# A minibinder on a Listeria MmcQ/YjbR family protein

The surface covered by the binder was a stretch of β-strands, the loops around them and part of a helix, with aromatic and aliphatic side chains lying among charged ones. It belonged to our target, an MmcQ/YjbR family DNA-binding protein from Listeria.

Target sequence: MNYEQTLQEKVALCLTLQGAKETFPFDNKMHALTIGGKIFALIHMYHGDLFVSVKCQPEKIDQLRDEYQSIIPGYHLNKKHWITLVINEKYDVEPKIEMALIQNSYQLIFDKLPKKAQYTVKFSTND

Starting binder, 65 residues: MSEILKGFSAAELAELLLEFLADFGQSGEFSRRLRSIFSTKSKEQLIKIMMQFDDFDEFLERKIQ

Here is the predicted structure of the unmutated complex.
């Protein structure tokens, strides 16, 4: 697996979502994908694996972690809300499910934005 | 919320942000990398990072309660 190419593919996939923008909040190795200034995906390399962290409904996390070995708890104290997709040679999440998890995170973040920010996101460009 | 954060020193903000992020299930190496990065940032930069996380407010309220 070419991890740098895979990282760029996941970033590009996130950037197809309306109003999505890429930032680098920590350093040039941590890719943050945002809408309305709020992160819906964090993408970075960790110990040779590609990590994609997304927000998820608390009630779905246990089932996702039971179903997929590549899904672990997310990147902050409130692990009730975030999961990490560990992408390596043993990655077990199907592309359709991966995209659904990314889209779900986008929607969860969008729904919490103030209405003015929601409007701006809907009518912004993705660049 | 950002007004509350302005009352903290840069060192305090860095530790607060590290604590917020510590629940990633990562090794101490990841935490040490972030600590090194955050030690180079101003208060304003750290606050800007914190504001990108939609659940940071909940975390902060819990810490200061």
């Amino acid at each position: 697996m070419n991890y740098e190419q895979t990282l760029q593919e996941k970033v590009a996939l996130c950037l197809t979502l309306q109003g999505a923008k890429e930032t680098f909040p920590f350093d040039n190795k941590m890719h943050a994908l945002t809408i309305g200034g709020k992160i819906f995906a964090l993408i970075h390399m960790y110990h040779g694996d590609l990590f994609v962290s997304v927000k998820c409904q608390p009630e779905k996390i246990d089932q996702l972690r039971d179903e997929y070995q590549s899904i672990i708890p997310g990147y902050h104290l409130n692990k009730k809300h975030w999961i990490t997709l560990v992408i390596n040679e043993k990655y077990d999440v199907e592309p359709k499910i991966e995209m659904a998890l990314i889209q779900n995170s986008y929607q969860l973040i969008f729904d919490k934005l103030p209405k003015k920010a929601q409007y701006t996101v809907k009518f912004s460009t993705n660049d | 919320m950002s007004e509350i954060l302005k009352g903290f020193s840069a060192a305090e903000l860095a530790e607060l942000l590290l604590e917020f992020l510590a629940d990633f299930g990562q090794s101490g190496e990841f935490s040490r990398r972030l600590r090194s990065i955050f030690s180079t940032k101003s208060k304003e930069q750290l606050i800007k990072i914190m504001m990108q996380f939609d659940d940071f407010d909940e975390f902060l309220e819990r810490k200061i309660q």

All structures and effects described here were computed, and none was verified by measurement. Each mutant was made from the current lead, the best binder up to that point, and compared with it.

## The edges of the interface

The first mutant combined Leu21Phe, Met51Ile and Asp54Asn, and predicted affinity fell sharply. Positions 21 and 51 kept their contacts with target Phe26 and the target's Lys38, respectively. Asp54, in a binder loop, had formed salt bridges with target Lys55 and Lys112, whereas neutral asparagine managed only a hydrogen bond to Lys55. The lost charge was a plausible cause, though the mutations were not tested separately.

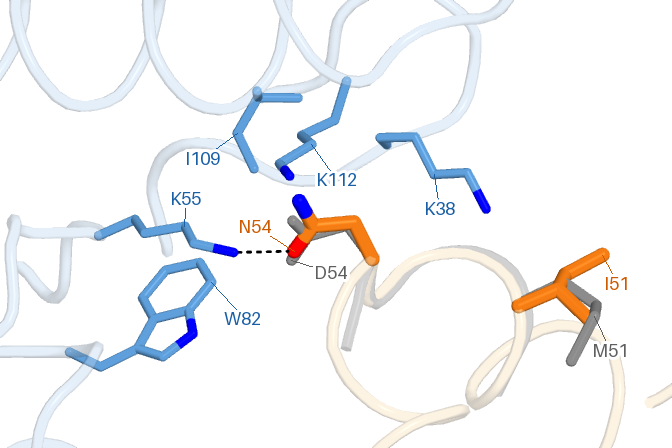
Asp54Asn and Met51Ile near target Lys38, Lys55 and Lys112, with old side chains gray, new ones orange and target residues blue. The close-ups each come from a single predicted structure, whose polar contacts are dashed; some don't hold up in repeat predictions, and the text doesn't count them.

With Phe59Glu, in helix 5, computed binding went down. The ring had rested against target Leu77, while glutamate only grazed target Asn78, suggesting that a useful nonpolar contact had been lost.

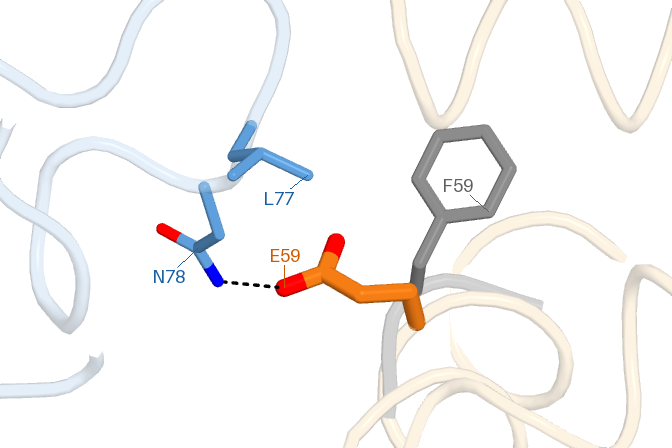
Phe59Glu beside target Leu77 and Asn78.

Arg33Lys, in helix 3, left predicted affinity about level and was not adopted. Both side chains formed a salt bridge with target Asp27, so either positive group seemed adequate.

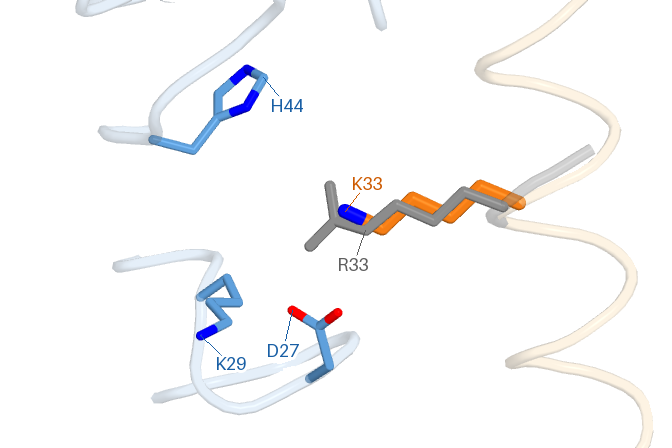
Arg33Lys with target Asp27, Lys29 and His44.

## Around target Met30, Tyr75 and Trp82

Gln26Val, Phe30Leu and Met51Leu arrived together, and the mutant was superior by the score, becoming the current lead. Position 26 gave up target Tyr75 for a light touch on target Met30. Leu30 reached target His44 and Met45 only lightly, where phenylalanine had packed against Met30, His44 and Tyr46. Position 51 kept its backbone hydrogen bond.

The binder also shifted. Its Asp23 engaged target Gly74 and Tyr75, and its Phe24, formerly against target Tyr75 and His76, now lay on target Leu42, Ser53 and Trp82. This new seating may have mattered more than the mutated side chains' own contacts.

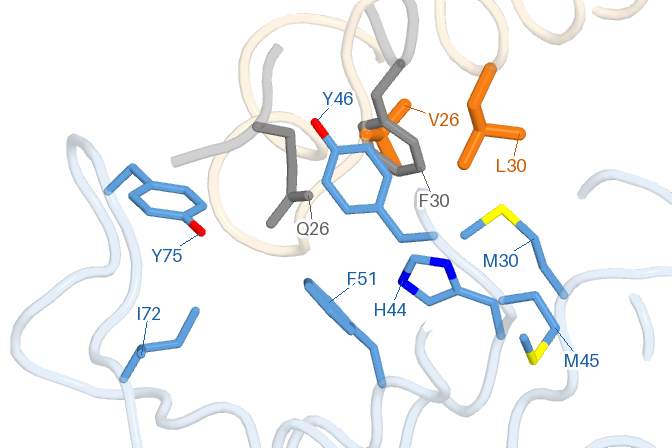
Phe30Leu and Gln26Val near target Met30, His44, Tyr46 and Tyr75.

The calculation strongly disfavored Phe24Gln, in helix 2. Glutamine touched and hydrogen-bonded to target Trp82, but lost the packing on Leu42 and Ser53 and the backbone hydrogen bond to target His44, and the binder moved. A polar amide was apparently a poor substitute for a nonpolar ring here.

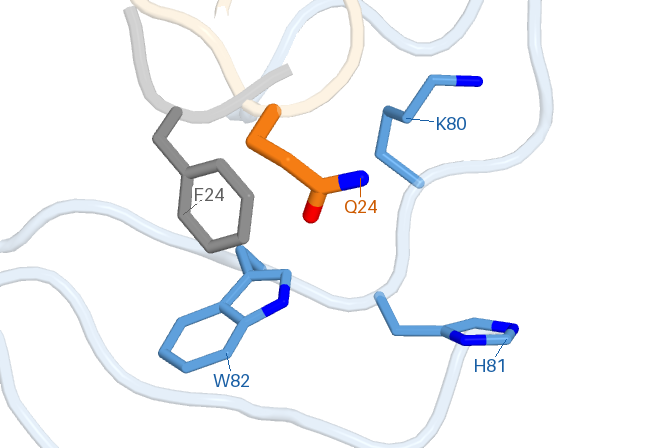
Phe24Gln near target His81 and Trp82, with the old binder laid onto the new pose.

Next door, Asp23Ser was expected to hurt. Aspartate had hydrogen-bonded to the backbone of target Tyr75, His76 and Asn78, while serine merely lay against Gly74 and Tyr75. A carboxylate can accept hydrogen bonds from several backbone amides at once, which probably suited this loop.

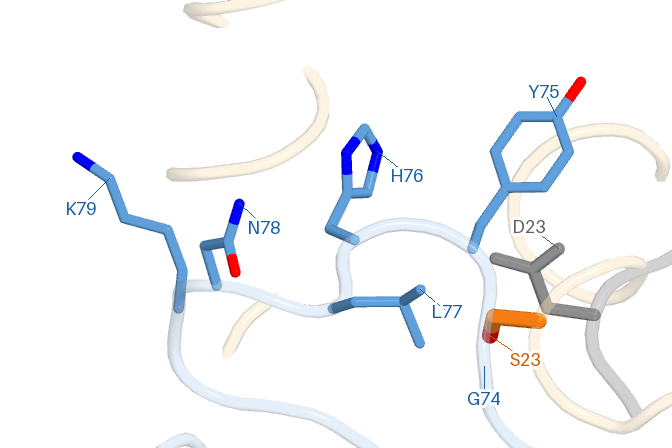
Asp23Ser against the target loop from Gly74 to Lys79.

Leu30Phe restored the original residue, and computed binding went down. The ring packed on target Met30 and His44 more fully than leucine had, but binder Leu34 lost its contact with Met30. Leucine was thus preferred in this setting, perhaps because it left its neighbors room.

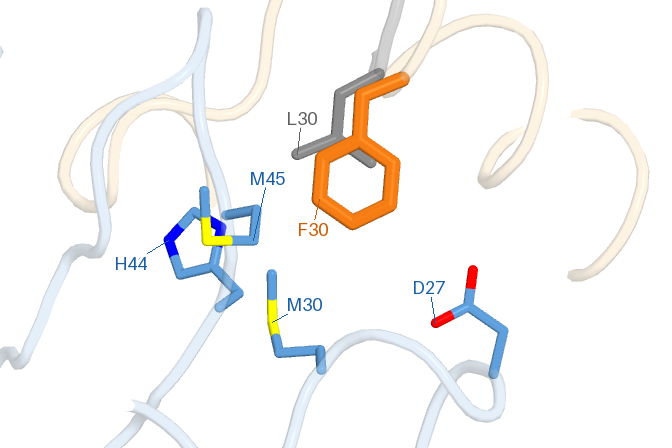
Leu30Phe near target Met30, His44 and Met45.

A mutant carrying Phe8Tyr, Asp23Ser and Arg33Lys was far inferior by the score. Position 8 had no lasting target contact before or after. Ser23 held the target loop only through a backbone hydrogen bond to Gly74, Lys33 lost the salt bridge to target Asp27, and binder Phe24 slipped off target Leu42. Asp23Ser had been unfavorable alone, but the larger drop could not be assigned to any one mutation.

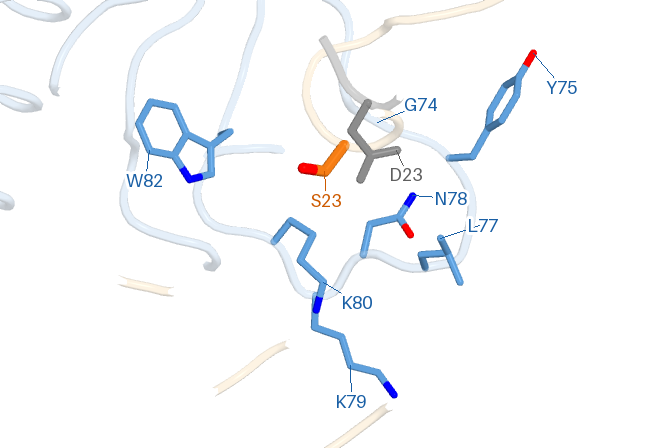
Asp23Ser near target Gly74, Tyr75 and Asn78.

For Asp23Gly, Leu51Ile and Phe53Tyr together, predicted affinity fell steeply. The old residues had engaged the target's Tyr75 loop, Lys38, and Phe26 with Ile39, respectively. The mutant could not be placed reliably on the target, so its contacts offered no explanation.

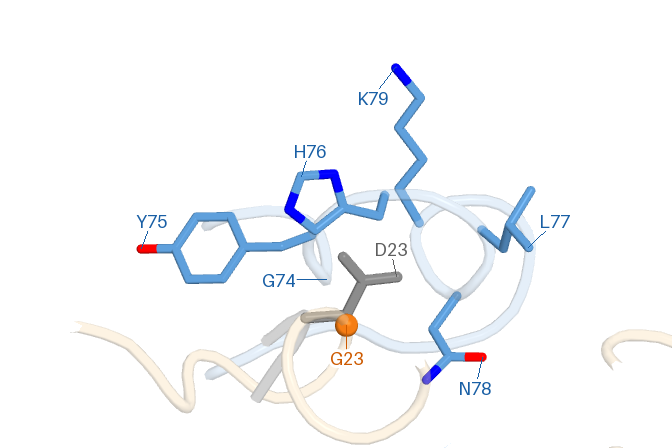
Asp23Gly with target Gly74, Tyr75, His76 and Asn78.

## The aromatic contacts and their surroundings

Phe59Trp was disfavored by the calculation. The larger ring found no stable contact in place of target Leu77, and binder Glu58 lost its hydrogen bond to target His81. Like the glutamate result, this suggested that phenylalanine's particular fit mattered.

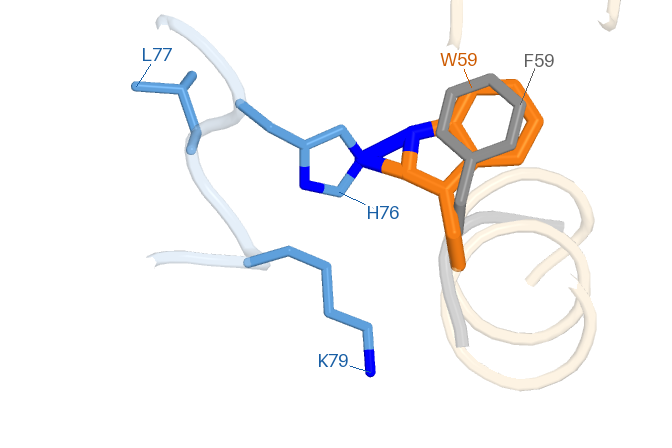
Phe59Trp near target His76, Leu77 and Lys79.

Phe24Tyr added only a hydroxyl, yet computed binding went down a long way. Tyrosine still packed on target Leu42, Ser53 and Trp82 and gained a hydrogen bond to Trp82, but the backbone bond to target His44 disappeared. The site seemed to accommodate a polar group poorly, even on an aromatic ring.

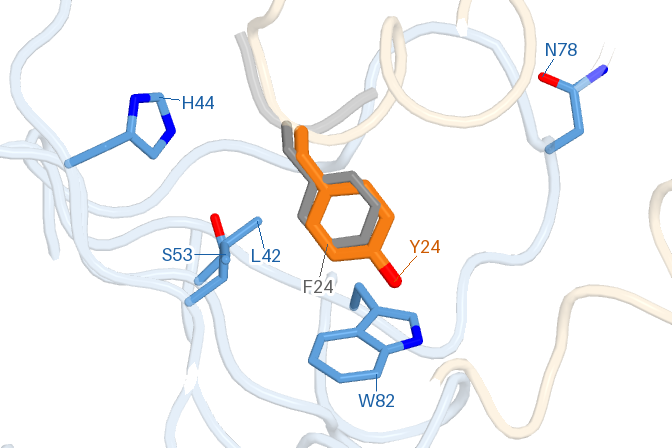
Phe24Tyr among target Leu42, His44, Ser53 and Trp82.

With Gln52Met, in helix 4, predicted affinity rose, and this mutant became the current lead. Methionine kept glutamine's packing and backbone hydrogen bond with target Ile39, and also reached target Pro25. A flexible, nonpolar chain probably matched these hydrophobic neighbors better than an amide did.

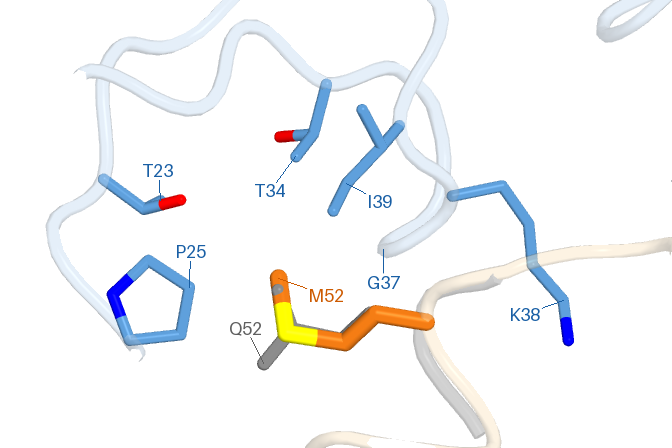
Gln52Met beside target Pro25 and Ile39.

Val26Ala, in the loop after helix 2, was inferior by the score. Valine had by then settled against target Met30, and alanine, presumably too short, made no lasting contact.

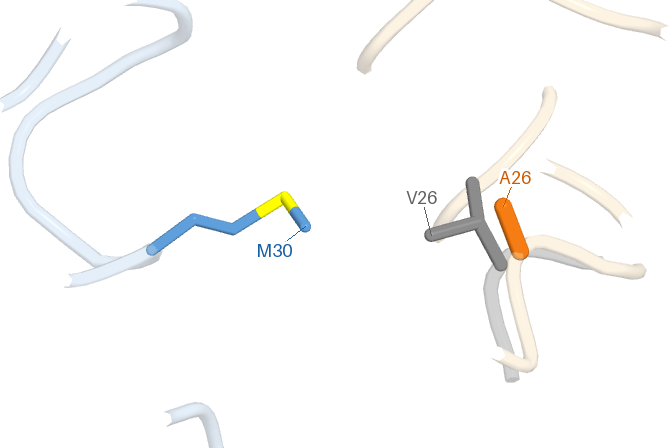
Val26Ala and target Met30.

Predicted affinity also fell with Phe53Leu, in the loop after helix 4. The ring had lain against target Phe26 and Ile39, which leucine only brushed. Hydrophobic character seemed insufficient without the ring's reach.

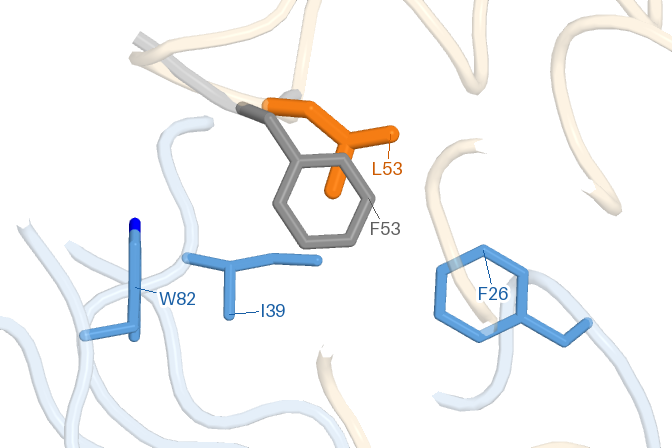
Phe53Leu near target Phe26, Ile39 and Trp82.

Phe38Tyr, in helix 3, was expected to hurt. Both rings packed on target Phe26, so the contacts did not account for the difference.

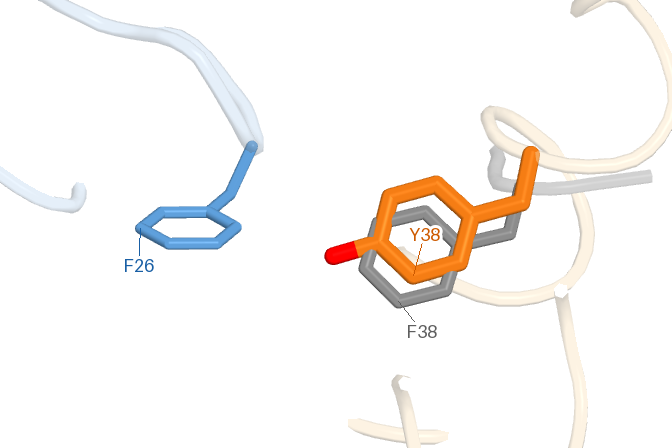
Phe38Tyr against target Phe26.

Arg32Glu reversed a charge on the same helix, with essentially no change in computed binding, and the current lead stayed. Neither side chain had a persistent contact with the target, which likely explained the tolerance.

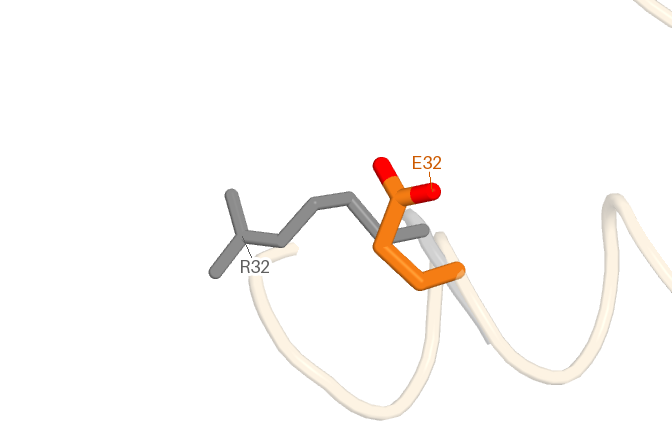
Arg32Glu, with no target residue close enough to be drawn.

## Binder helix 2 and the target loops

Ala22Leu, Phe24Asp and Met52Phe, made together, were strongly disfavored by the calculation. Leu22 skimmed target Tyr75 and Leu77, and Phe52 kept methionine's contacts while adding target Thr34. Asp24, however, lost all of phenylalanine's contacts, and binder Asp23 lost its hydrogen bond to the target's Tyr75 backbone. Earlier results made position 24 the likeliest cause, though this mutant did not isolate it.

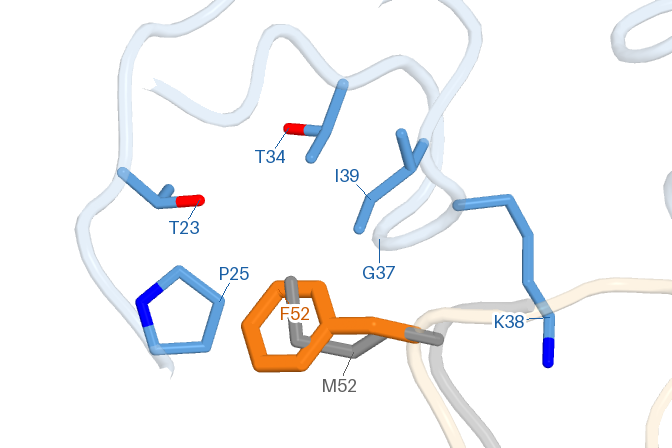
Met52Phe near target Pro25, Thr34 and Ile39.

Ala22Lys was expected to help, and it became the current lead. Alanine had scarcely reached target Tyr75, whereas lysine packed against it, plausibly through the hydrocarbon part of its long chain. Binder Glu19 and Asp23 also gained hydrogen bonds to target His76, which may have contributed.

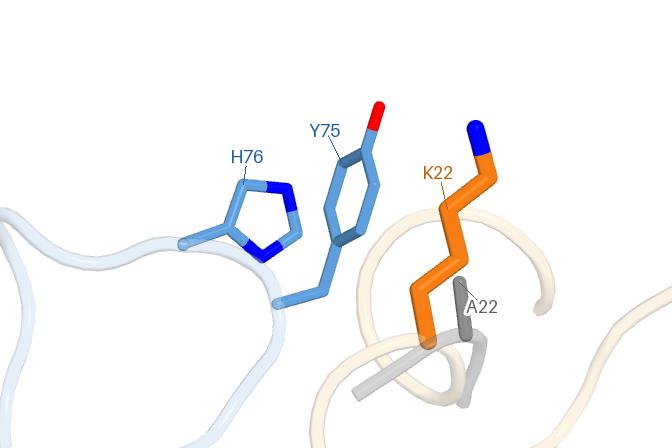
Ala22Lys beside target Tyr75 and His76.

Phe24Glu sent predicted affinity far down. Glutamate touched and hydrogen-bonded to target Trp82 but gave up Leu42, Ser53 and His44. The binder shifted, and its Glu19 left target His76. As with glutamine and tyrosine, a hydrogen bond to Trp82 apparently could not make up for putting a polar group here.

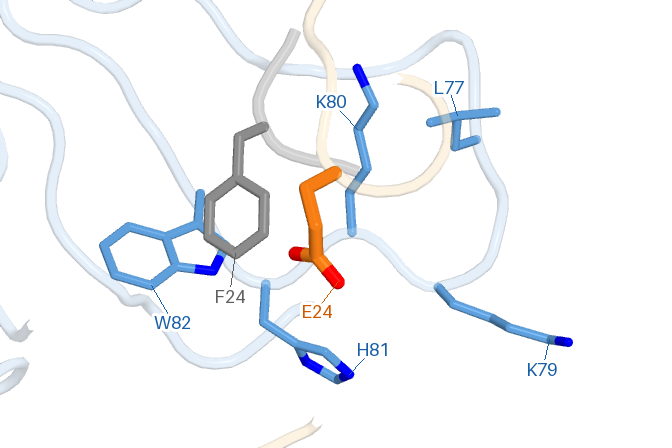
Phe24Glu near target Lys79, His81 and Trp82, with the old binder laid onto the new pose.

## The interface as a whole

The best design overall carried Ala22Lys, Gln26Val, Phe30Leu, Met51Leu and Gln52Met. It was far superior to the start by the score, and its interface was predicted with confidence.

Final sequence: MSEILKGFSAAELAELLLEFLKDFGVSGELSRRLRSIFSTKSKEQLIKIMLMFDDFDEFLERKIQ

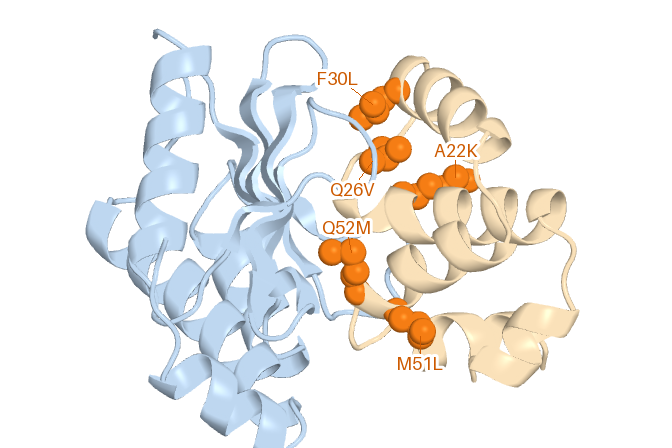
The final complex, with the target pale blue, the binder pale orange and side chains that differ from the start as orange spheres.

So what did this target want? Above all, the predictions favored phenylalanine at binder position 24, against target Leu42, Ser53 and Trp82. They also favored phenylalanine at 38 and 53 around target Phe26, and at 59 by the target's His76 and Leu77. Methionine suited position 52, on target Pro25 and Ile39, while leucine was preferred to phenylalanine at 30, and valine to alanine at 26.

Along the target's Tyr75 loop, the predictions favored aspartate at 23 to bond with the backbone and lysine at 22 to lie on the ring. Position 33 paired a positive charge with target Asp27. Binder Asp54, facing target Lys55 and Lys112, looked worth keeping, although it was never changed alone.

The changes to avoid, according to the calculations, were polar or charged groups at 24, a hydroxyl at 38, smaller side chains at 23, 26 and 53, and extra bulk at 30 and 59.